Q: Which surface does this antibody Fv cover on its target, a bacterial response regulatory domain-containing protein?

The target, possibly one domain of that protein, is: MIRERARETVLRKVLIADPKMALPDELSTFFQKRDITIIGVANMKETLLTLQKDAVDVMILGSSMLGEDCSLIPIVKGIQHSIPIIVCADVNSPELERCARQKGIFFYHIKSFGNQDLEMAIEGALQKSSRQ

The starting binder is: VH: EVQLQESGPSLVKPSQTLSLTCSVTGDSIASGYWSWIRKFPGNKLEYMGYISPFDFPLYHPSLKSRISITRDTSKNQHYLQLSSVTTEDTATYYCANDELDYWGEGTLVTVSA VL: DIVLTQSPATLSVTPGDSVSLSCRASQSIEKYLHWYQQKSHESPRLLIKYATELESGIPSRFSGSGSGTDFTLSINSVETEDFGMYFCQQAYLRPYTFGGGTKLEIK

The two are predicted to dock like this:
């Protein structure tokens, strides 16, 4: 009984790594309603520093950040081994999707499709990483 | 080598749920993306969706409200459920990998009163 | 959704004829088009991927060409086992879509 009442609120953290990603009002509202903390980074150095300092529950990764052969994905997983990664692509690229799938991403999203599928993927990824 | 086989009822009544099983042999389904496709009378093919290695599905937008694709890696099977069927859901149902280079034999499902 | 329009709907030929089947996309799909054959009572069989790449085990009389919106499947010297349905499929944008098919039948 006392342990449940002493339990701290676990803030869920989403890292957004995409210099071009503007957060739409709808997605911003989605995060706010769920008390999700957003960390934004624009390049690989900031991404790696953030992952080394903070426990991140889900990573949203802009496709421009992936590097040659989607190399950022295994680098990120080397720091936080089980982190679910959602890749958001500005333009459709079947080769990029295949590359990202081979590196074990949680979900591949095309930005022009709107936010509903992305929001569902974020919820699914948070459930997979949940520590309750 | 990799073989897929659909199974389930061949006749379903309107308003019921269509439920199919895909049994995969020759490889594990655990790391793959696995899909369902259907072929209507008149030879129209429709991609229905997939299930990912993380148990997260992607569905055709027209089916989102009535479709469920799931898997059981211990049985090496994946499943299709389509709720609230009508006669317009009468089709041959195929399971496949998501690259669509391995297909099951297909199973005809007729929706009729 | 990307619409694929196949023509002709039916093509009647004699074994030994050479034929071309057309698939036209409603928008550019670059090279991301696949061709399938489906014979009666069989599942689809992949013939050509990425518009031009012949799948392993497919006879060299089959070939694919095109990019963007206009694609062609060619069969040099049709054999009796080639009769059946032919479908194109785009793998550019989800959901994947298929053409309406061309039936290749004996004259």
């Amino acid at each position: 009984m006392i342990r449940e009442r002493a339990r701290e609120t676990v803030l869920r953290k989403v890292l957004i790594a995409d210099p071009k990603m503007a957060l739409p009002d709808e997605l911003s509202t989605f995060f706010q309603k769920r008390d999700i903390t957003i960390i934004g980074v624009a390049n690989m150095k900031e991404t790696l520093l953030t992952l080394q300092k903070d426990a991140v529950d889900v990573m949203i990764l802009g496709s421009s950040m992936l590097g040659e052969d989607c190399s950022l994905i295994p680098i990120v997983k080397g720091i936080q081994h089980s982190i679910p990664i959602i890749v958001c692509a500005d333009v459709n690229s079947p080769e990029l999707e295949r590359c990202a799938r081979q590196k074990g991403i949680f979900f591949y999203h095309i930005k022009s499709f709107g936010n509903q599928d992305l929001e569902m993927a974020i919820e699914g990824a948070l459930q997979k990483s949940s520590r309750q | 080598e990799v073989q897929l086989q659909e199974s389930g009822p061949s006749l379903v009544k309107p308003s019921q749920t269509l439920s199919l099983t895909c049994s995969v042999t020759g490889d594990s389904i655990a790391s793959g993306y696995w899909s369902w496709i259907r072929k209507f009378p008149g030879n129209k093919l429709e991609y229905m969706g997939y299930i990912s290695p993380f148990d997260f599905p992607l569905y055709h937008p027209s089916l989102k409200s009535r479709i469920s694709i799931t898997r059981d890696t211990s049985k090496n099977q994946h499943y299709l459920q389509l709720s609230s069927v009508t006669t317009e859901d009468t089709a041959t149902y195929y399971c496949a990998n998501d690259e669509l280079d391995y297909w099951g034999e297909g199973t005809l499902v007729t929706v009729s009163a | 959704d990307i619409v694929l329009t196949q023509s002709p709907a039916t093509l009647s030929v004699t074994p030994g004829d050479s034929v071309s089947l057309s698939c036209r996309a409603s928008q550019s799909i670059e090279k991301y088009l696949h061709w399938y054959q489906q014979k009666s009572h069989e599942s689809p069989r992949l013939l050509i991927k990425y518009a031009t790449e012949l799948e392993s085990g497919i006879p060299s009389r089959f070939s694919g060409s095109g990019s963007g919106t206009d694609f062609t499947l060619s069969i040099n010297s049709v054999e009796t086992e080639d009769f059946g349905m032919y479908f194109c499929q785009q793998a550019y944008l989800r959901p994947y879509t298929f053409g309406g098919g061309t039936k290749l039948e004996i004259k």

A: It covers a charged helix bearing Glu95, Glu97 and Arg101, a largely hydrophobic loop and strand from Gly104 to Phe107, and a helix bearing Met120 and Ala121. The heavy chain (HC) takes the hydrophobic patch and Arg101, while the light chain (LC) lies around Pro94 and the glutamates. Numbering is sequential along each chain. All structures and outcomes here are computed predictions, untested by experiment.

Q: What is the predicted effect of HC Ser52 to Asn?

A: Positive, so this becomes the current lead. In CDR-H2, serine makes no lasting contact, whereas asparagine hydrogen-bonds to the backbone of target Phe106. Its slightly longer reach probably puts the amide within range.

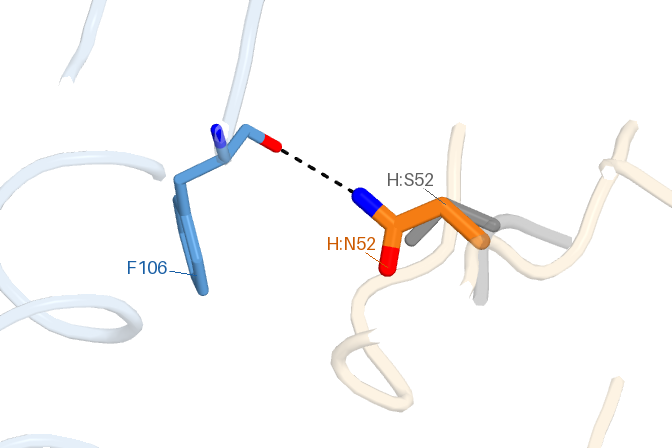
HC Ser52 to Asn is shown beside target Phe106, with the old side chain gray, the new one orange and target residues blue. Here and below, any dashes link polar atoms that lie close in one sampled model; the text counts only contacts that most of the models share.

Q: With HC Tyr50 to His, HC Phe56 to Tyr and LC Leu93 to Ile, would predicted binding get stronger?

A: No, it would weaken greatly. In CDR-H2, His50 loses the tyrosine's faint contact with target Arg101 and Phe107, and Tyr56 keeps target Phe106, Phe107 and Ala121 but leaves Met120 and Gly124. In CDR-L3, Ile93 holds target Phe113 but loses Asn92. The binder also shifts, and no single replacement can be blamed.

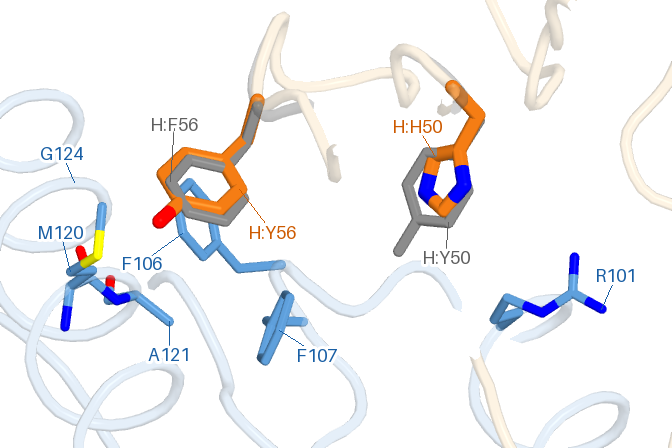
HC Phe56 to Tyr and Tyr50 to His are shown with target Arg101, Phe106, Phe107, Met120, Ala121 and Gly124.

Q: Is the candidate with HC Tyr33 to Ala and HC Tyr50 to Asn predicted to bind worse than the current lead?

A: Yes, far worse. Tyr33, in CDR-H1, lies against target Arg101, which Tyr50 also grazes. With both rings gone, the binder cannot be placed reliably, perhaps because the arginine loses its aromatic support.

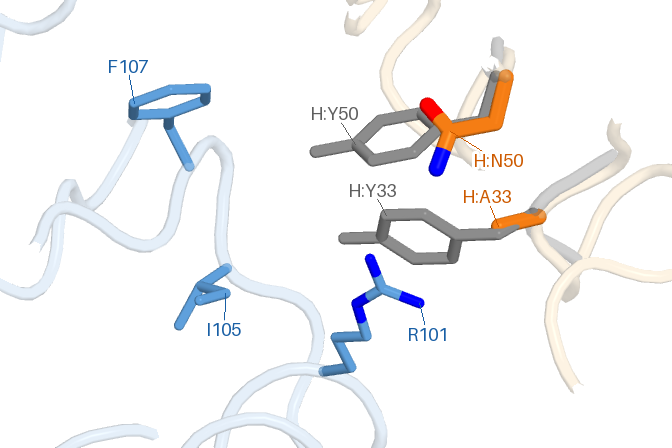
HC Tyr33 to Ala and Tyr50 to Asn are overlaid on the earlier pose, beside target Arg101, Ile105 and Phe107.

Q: Do HC Leu58 to Ile and HC Asp98 to Met make a stronger or weaker binder in the prediction?

A: Weaker. Leu58, in CDR-H2, rests against target Phe107, while isoleucine only brushes Phe107 and Met120. In CDR-H3, Met98 still meets target Arg101 but cannot form the aspartate's salt bridge, a plausible cost. The binder moves too, with HC Phe54 trading target Gly104 and Ile105 for Ile83 and Pro84.

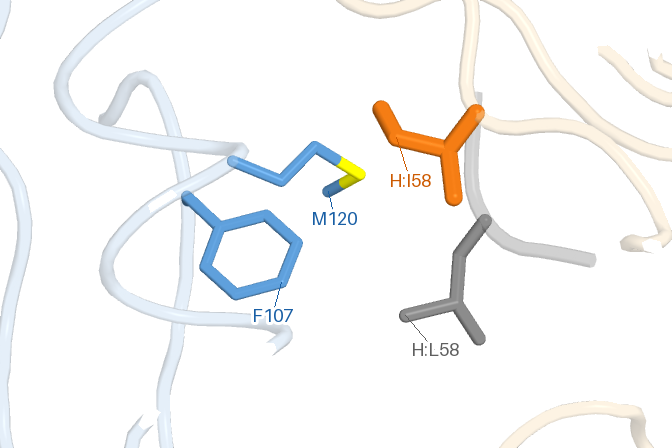
HC Leu58 to Ile is shown with target Phe107 and Met120.

Q: Which way does predicted affinity move with HC Tyr33 to Asp and HC Asn52 to Leu?

A: Sharply downward, with no dependable binding arrangement. Aspartate removes the ring beside target Arg101, and leucine's side chain cannot hydrogen-bond to the target Phe106 backbone. Either loss could be responsible.

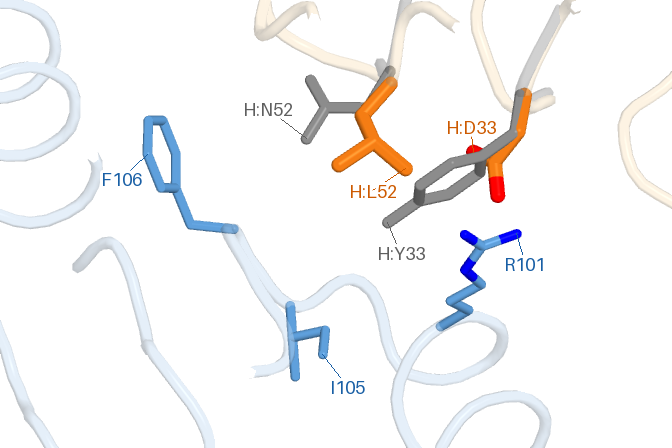
HC Asn52 to Leu and Tyr33 to Asp are overlaid on the earlier pose, near target Arg101, Ile105 and Phe106.

Q: How do LC Tyr50 to Asp and LC Ala91 to Leu affect predicted binding?

A: The effect is neutral, and neither is kept. In CDR-L2, Asp50 exchanges a hydrogen bond to target Arg98 for marginal contact. In CDR-L3, Leu91 only skims target Pro94, as alanine does. HC Tyr50 gains a hydrogen bond to target Arg101, which may offset the loss.

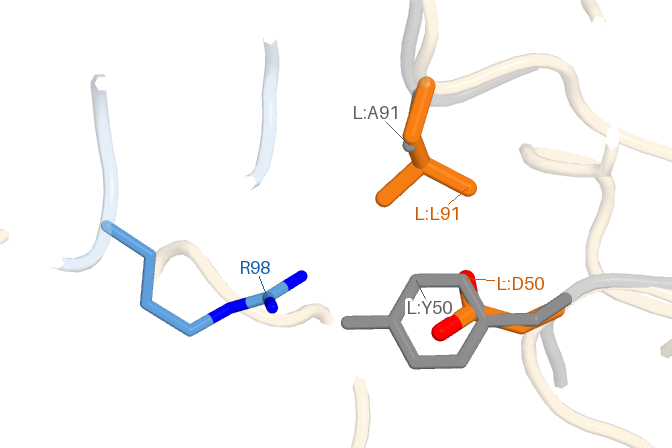
LC Tyr50 to Asp and Ala91 to Leu are shown with target Arg98.

Q: If the binder carried HC Phe54 to Tyr and HC Phe56 to Tyr, would it be expected to bind more strongly?

A: Yes, and both join the current lead. These CDR-H2 rings stay against target Phe106, while Tyr54 adds a hydrogen bond to the target backbone at Gly104 and Tyr56 adds one at Ala121. The bonds may outweigh lost packing, including that of HC Leu58 against target Phe107. Tyr56 also appears in an earlier, much weaker candidate, so its companions evidently matter.

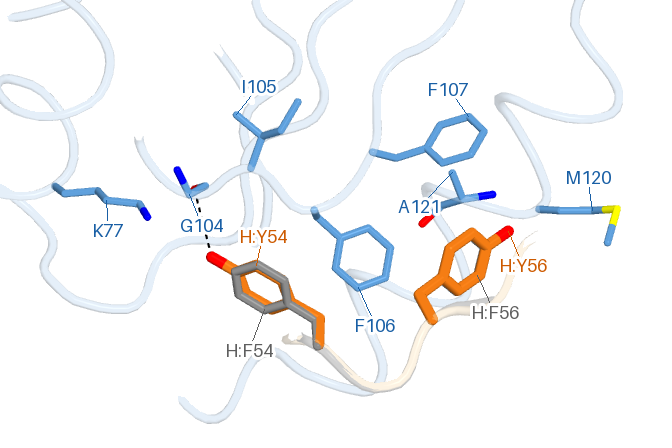
HC Phe54 to Tyr and Phe56 to Tyr are shown with target Lys77, Gly104 to Phe107, Met120 and Ala121.

Q: Is the candidate with HC Tyr56 to Phe and LC Tyr92 to Glu a worse binder in the prediction?

A: Yes, much worse. Phe56 gives up the bond to target Ala121 but regains Met120. In CDR-L3, Glu92 keeps the backbone hydrogen bond to target Asn92 but loses contact with Pro94. Earlier leads accommodate Phe56, so suspicion falls on a negative charge near the target's glutamates, though that is not isolated.

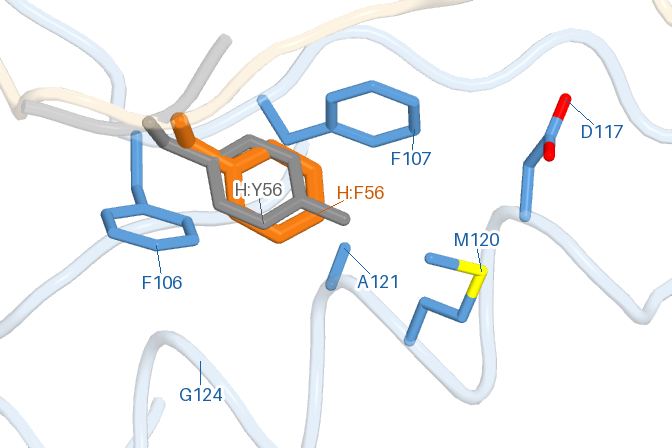
HC Tyr56 to Phe is shown with target Phe106, Phe107, Asp117, Met120, Ala121 and Gly124.

Q: Is predicted binding stronger or weaker with HC Asn52 to Ile and HC Asp98 to Asn?

A: Far weaker, and the model finds no convincing placement. Isoleucine lacks the amide that bonds to target Phe106, and Asn98 lacks the charge that pairs with target Arg101. Their separate costs are unknown.

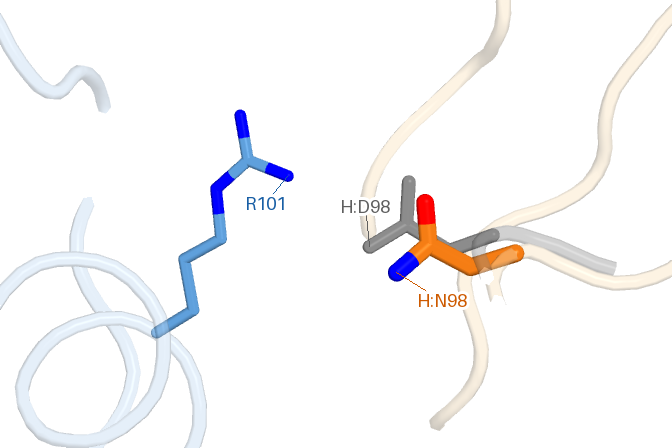
HC Asp98 to Asn is overlaid on the earlier pose beside target Arg101.

Q: Where does HC Tyr50 to Gln take the predicted affinity?

A: Nowhere; it stays about level, and the lead is unchanged. Glutamine turns a glancing contact with target Arg101 into a hydrogen bond, and HC Tyr33 gains one to the target Ile105 backbone. However, HC Tyr56 loses its bond to target Ala121, so the changes may cancel. A ring seems dispensable at HC position 50.

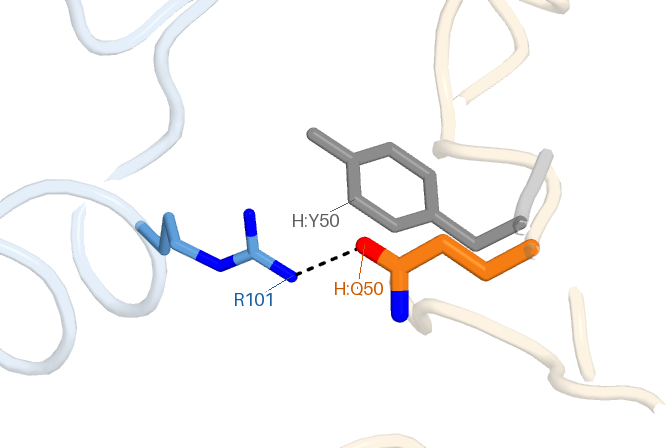
HC Tyr50 to Gln is shown with target Arg101.

Q: What effect is expected from HC Tyr56 to Phe with HC Asp98 to Lys?

A: A strongly negative one, leaving the binder's position uncertain. Phenylalanine drops the hydroxyl that bonds to target Ala121, and lysine puts a positive charge where aspartate pairs with target Arg101. Repulsion is the likelier cause, although the replacements come together.

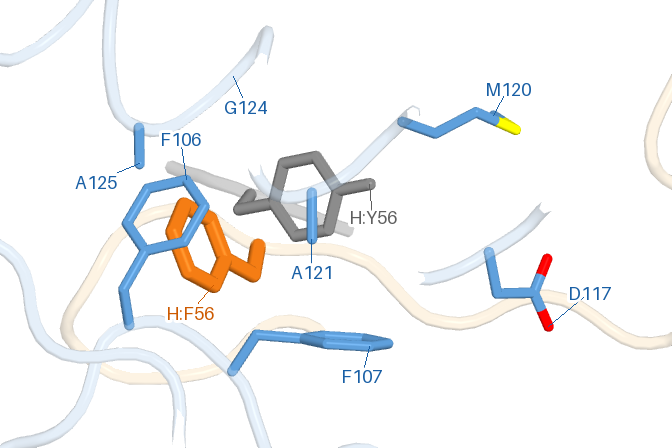
HC Tyr56 to Phe is overlaid on the earlier pose, with target Phe106, Phe107, Asp117, Met120, Ala121, Gly124 and Ala125.

Q: Would HC Tyr50 to Trp, HC Tyr54 to Trp and HC Tyr56 to Trp strengthen predicted binding?

A: Yes, and this candidate becomes the current lead. Trp50 settles against target Phe107. Trp54 moves its backbone bond from target Gly104 to Ser82 and spreads over Ile83, Pro84 and Lys128 as well as Gly104 to Phe106. Trp56 loses the bond to target Ala121 but adds contact with Met120, Gly124 and Lys128. HC Tyr33 also gains hydrogen bonds to the target backbone at Ile105 and Phe106. Larger rings probably cover this hydrophobic surface more fully, but the credit belongs to the set.

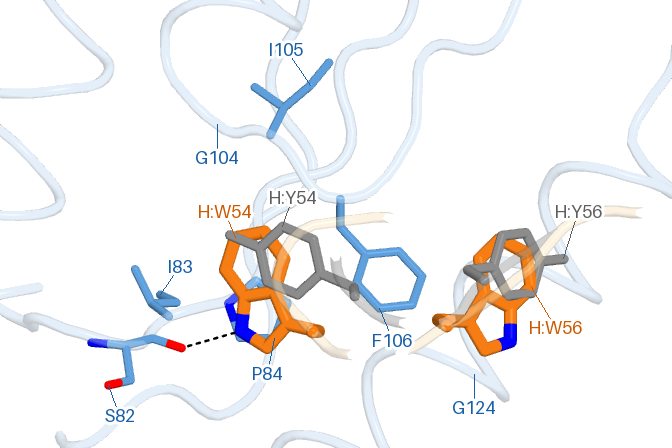
HC Tyr54 to Trp and Tyr56 to Trp are shown with target Ser82, Ile83, Pro84, Gly104 to Phe106 and Gly124.

Q: Does HC Asn52 to Gln leave the binder worse off in the prediction?

A: Yes, far worse, with no trustworthy complex. Asn52 both touches target Phe106 and bonds to its backbone. Glutamine offers the same amide one carbon farther out, so the site seems to demand an exact length, consistent with the serine, leucine and isoleucine results.

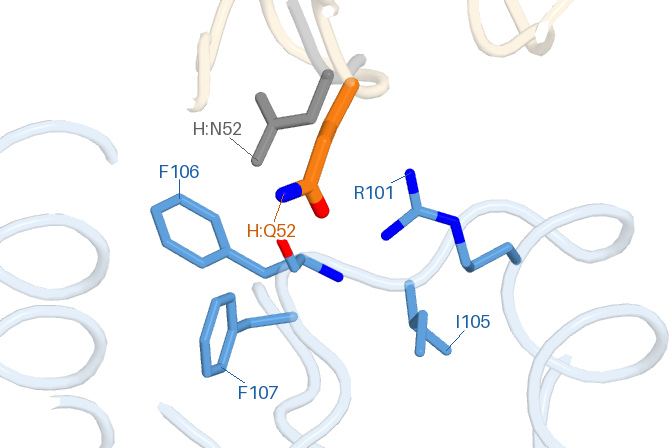
HC Asn52 to Gln is overlaid on the earlier pose, near target Arg101 and Ile105 to Phe107.

Q: Are HC Ser31 to Gly, LC Tyr92 to Met and LC Arg94 to Ser predicted to give a stronger or weaker binder?

A: Weaker. In CDR-H1, Gly31 loses only a faint touch on target Arg101, and LC Met92 preserves the backbone bond to target Asn92. In CDR-L3, Ser94 abandons the arginine's salt bridge to target Glu97 and its contact with Arg101. That may cost more than removing the like charge beside Arg101 gains, though HC Trp54 also loses its bond to target Ser82.

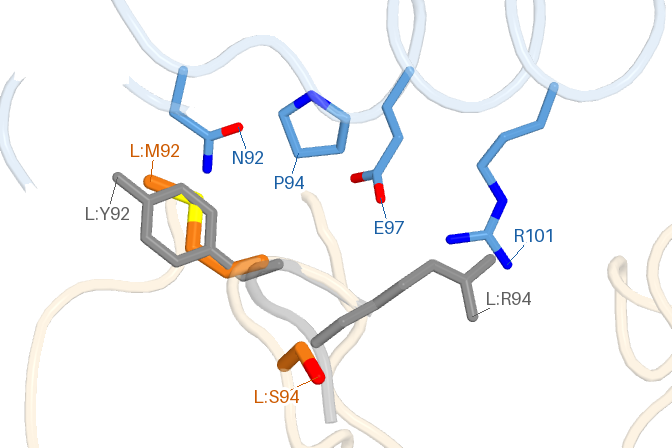
LC Tyr92 to Met and Arg94 to Ser are shown with target Asn92, Pro94, Glu97 and Arg101.

Q: Which design is best overall?

A: The one carrying HC Trp50, Asn52, Trp54 and Trp56, with the LC unchanged. It has a confidently modelled interface and is predicted to bind far better than the start.

Its sequence is: VH: EVQLQESGPSLVKPSQTLSLTCSVTGDSIASGYWSWIRKFPGNKLEYMGWINPWDWPLYHPSLKSRISITRDTSKNQHYLQLSSVTTEDTATYYCANDELDYWGEGTLVTVSA VL: DIVLTQSPATLSVTPGDSVSLSCRASQSIEKYLHWYQQKSHESPRLLIKYATELESGIPSRFSGSGSGTDFTLSINSVETEDFGMYFCQQAYLRPYTFGGGTKLEIK

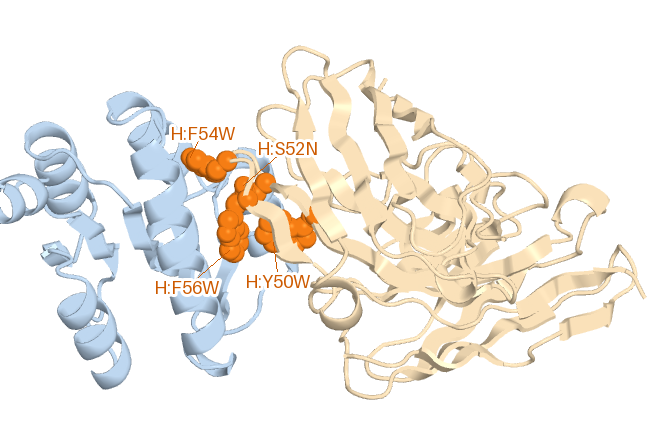
The final complex is shown with the target pale blue, the binder pale orange and side chains differing from the start as orange spheres.

Q: What does this target want from a binder?

A: The predictions favor large aromatics together at HC 50, 54 and 56, covering the target's Gly104 to Phe107 stretch and its neighbors, with asparagine at HC 52 bonding to the Phe106 backbone. They also favor keeping HC Tyr33 and Asp98 against target Arg101, LC Arg94 opposite target Glu97, and LC Tyr92 by target Asn92, although these are only ever replaced in combination. LC Lys31 and Tyr32, never varied, hold target Glu95.

The predictions argue most clearly against lengthening HC 52. Less certainly, they disfavor hydrophobic residues there, losing the ring at HC 33, neutralizing or reversing the charge at HC 98, and placing an acid at LC 92.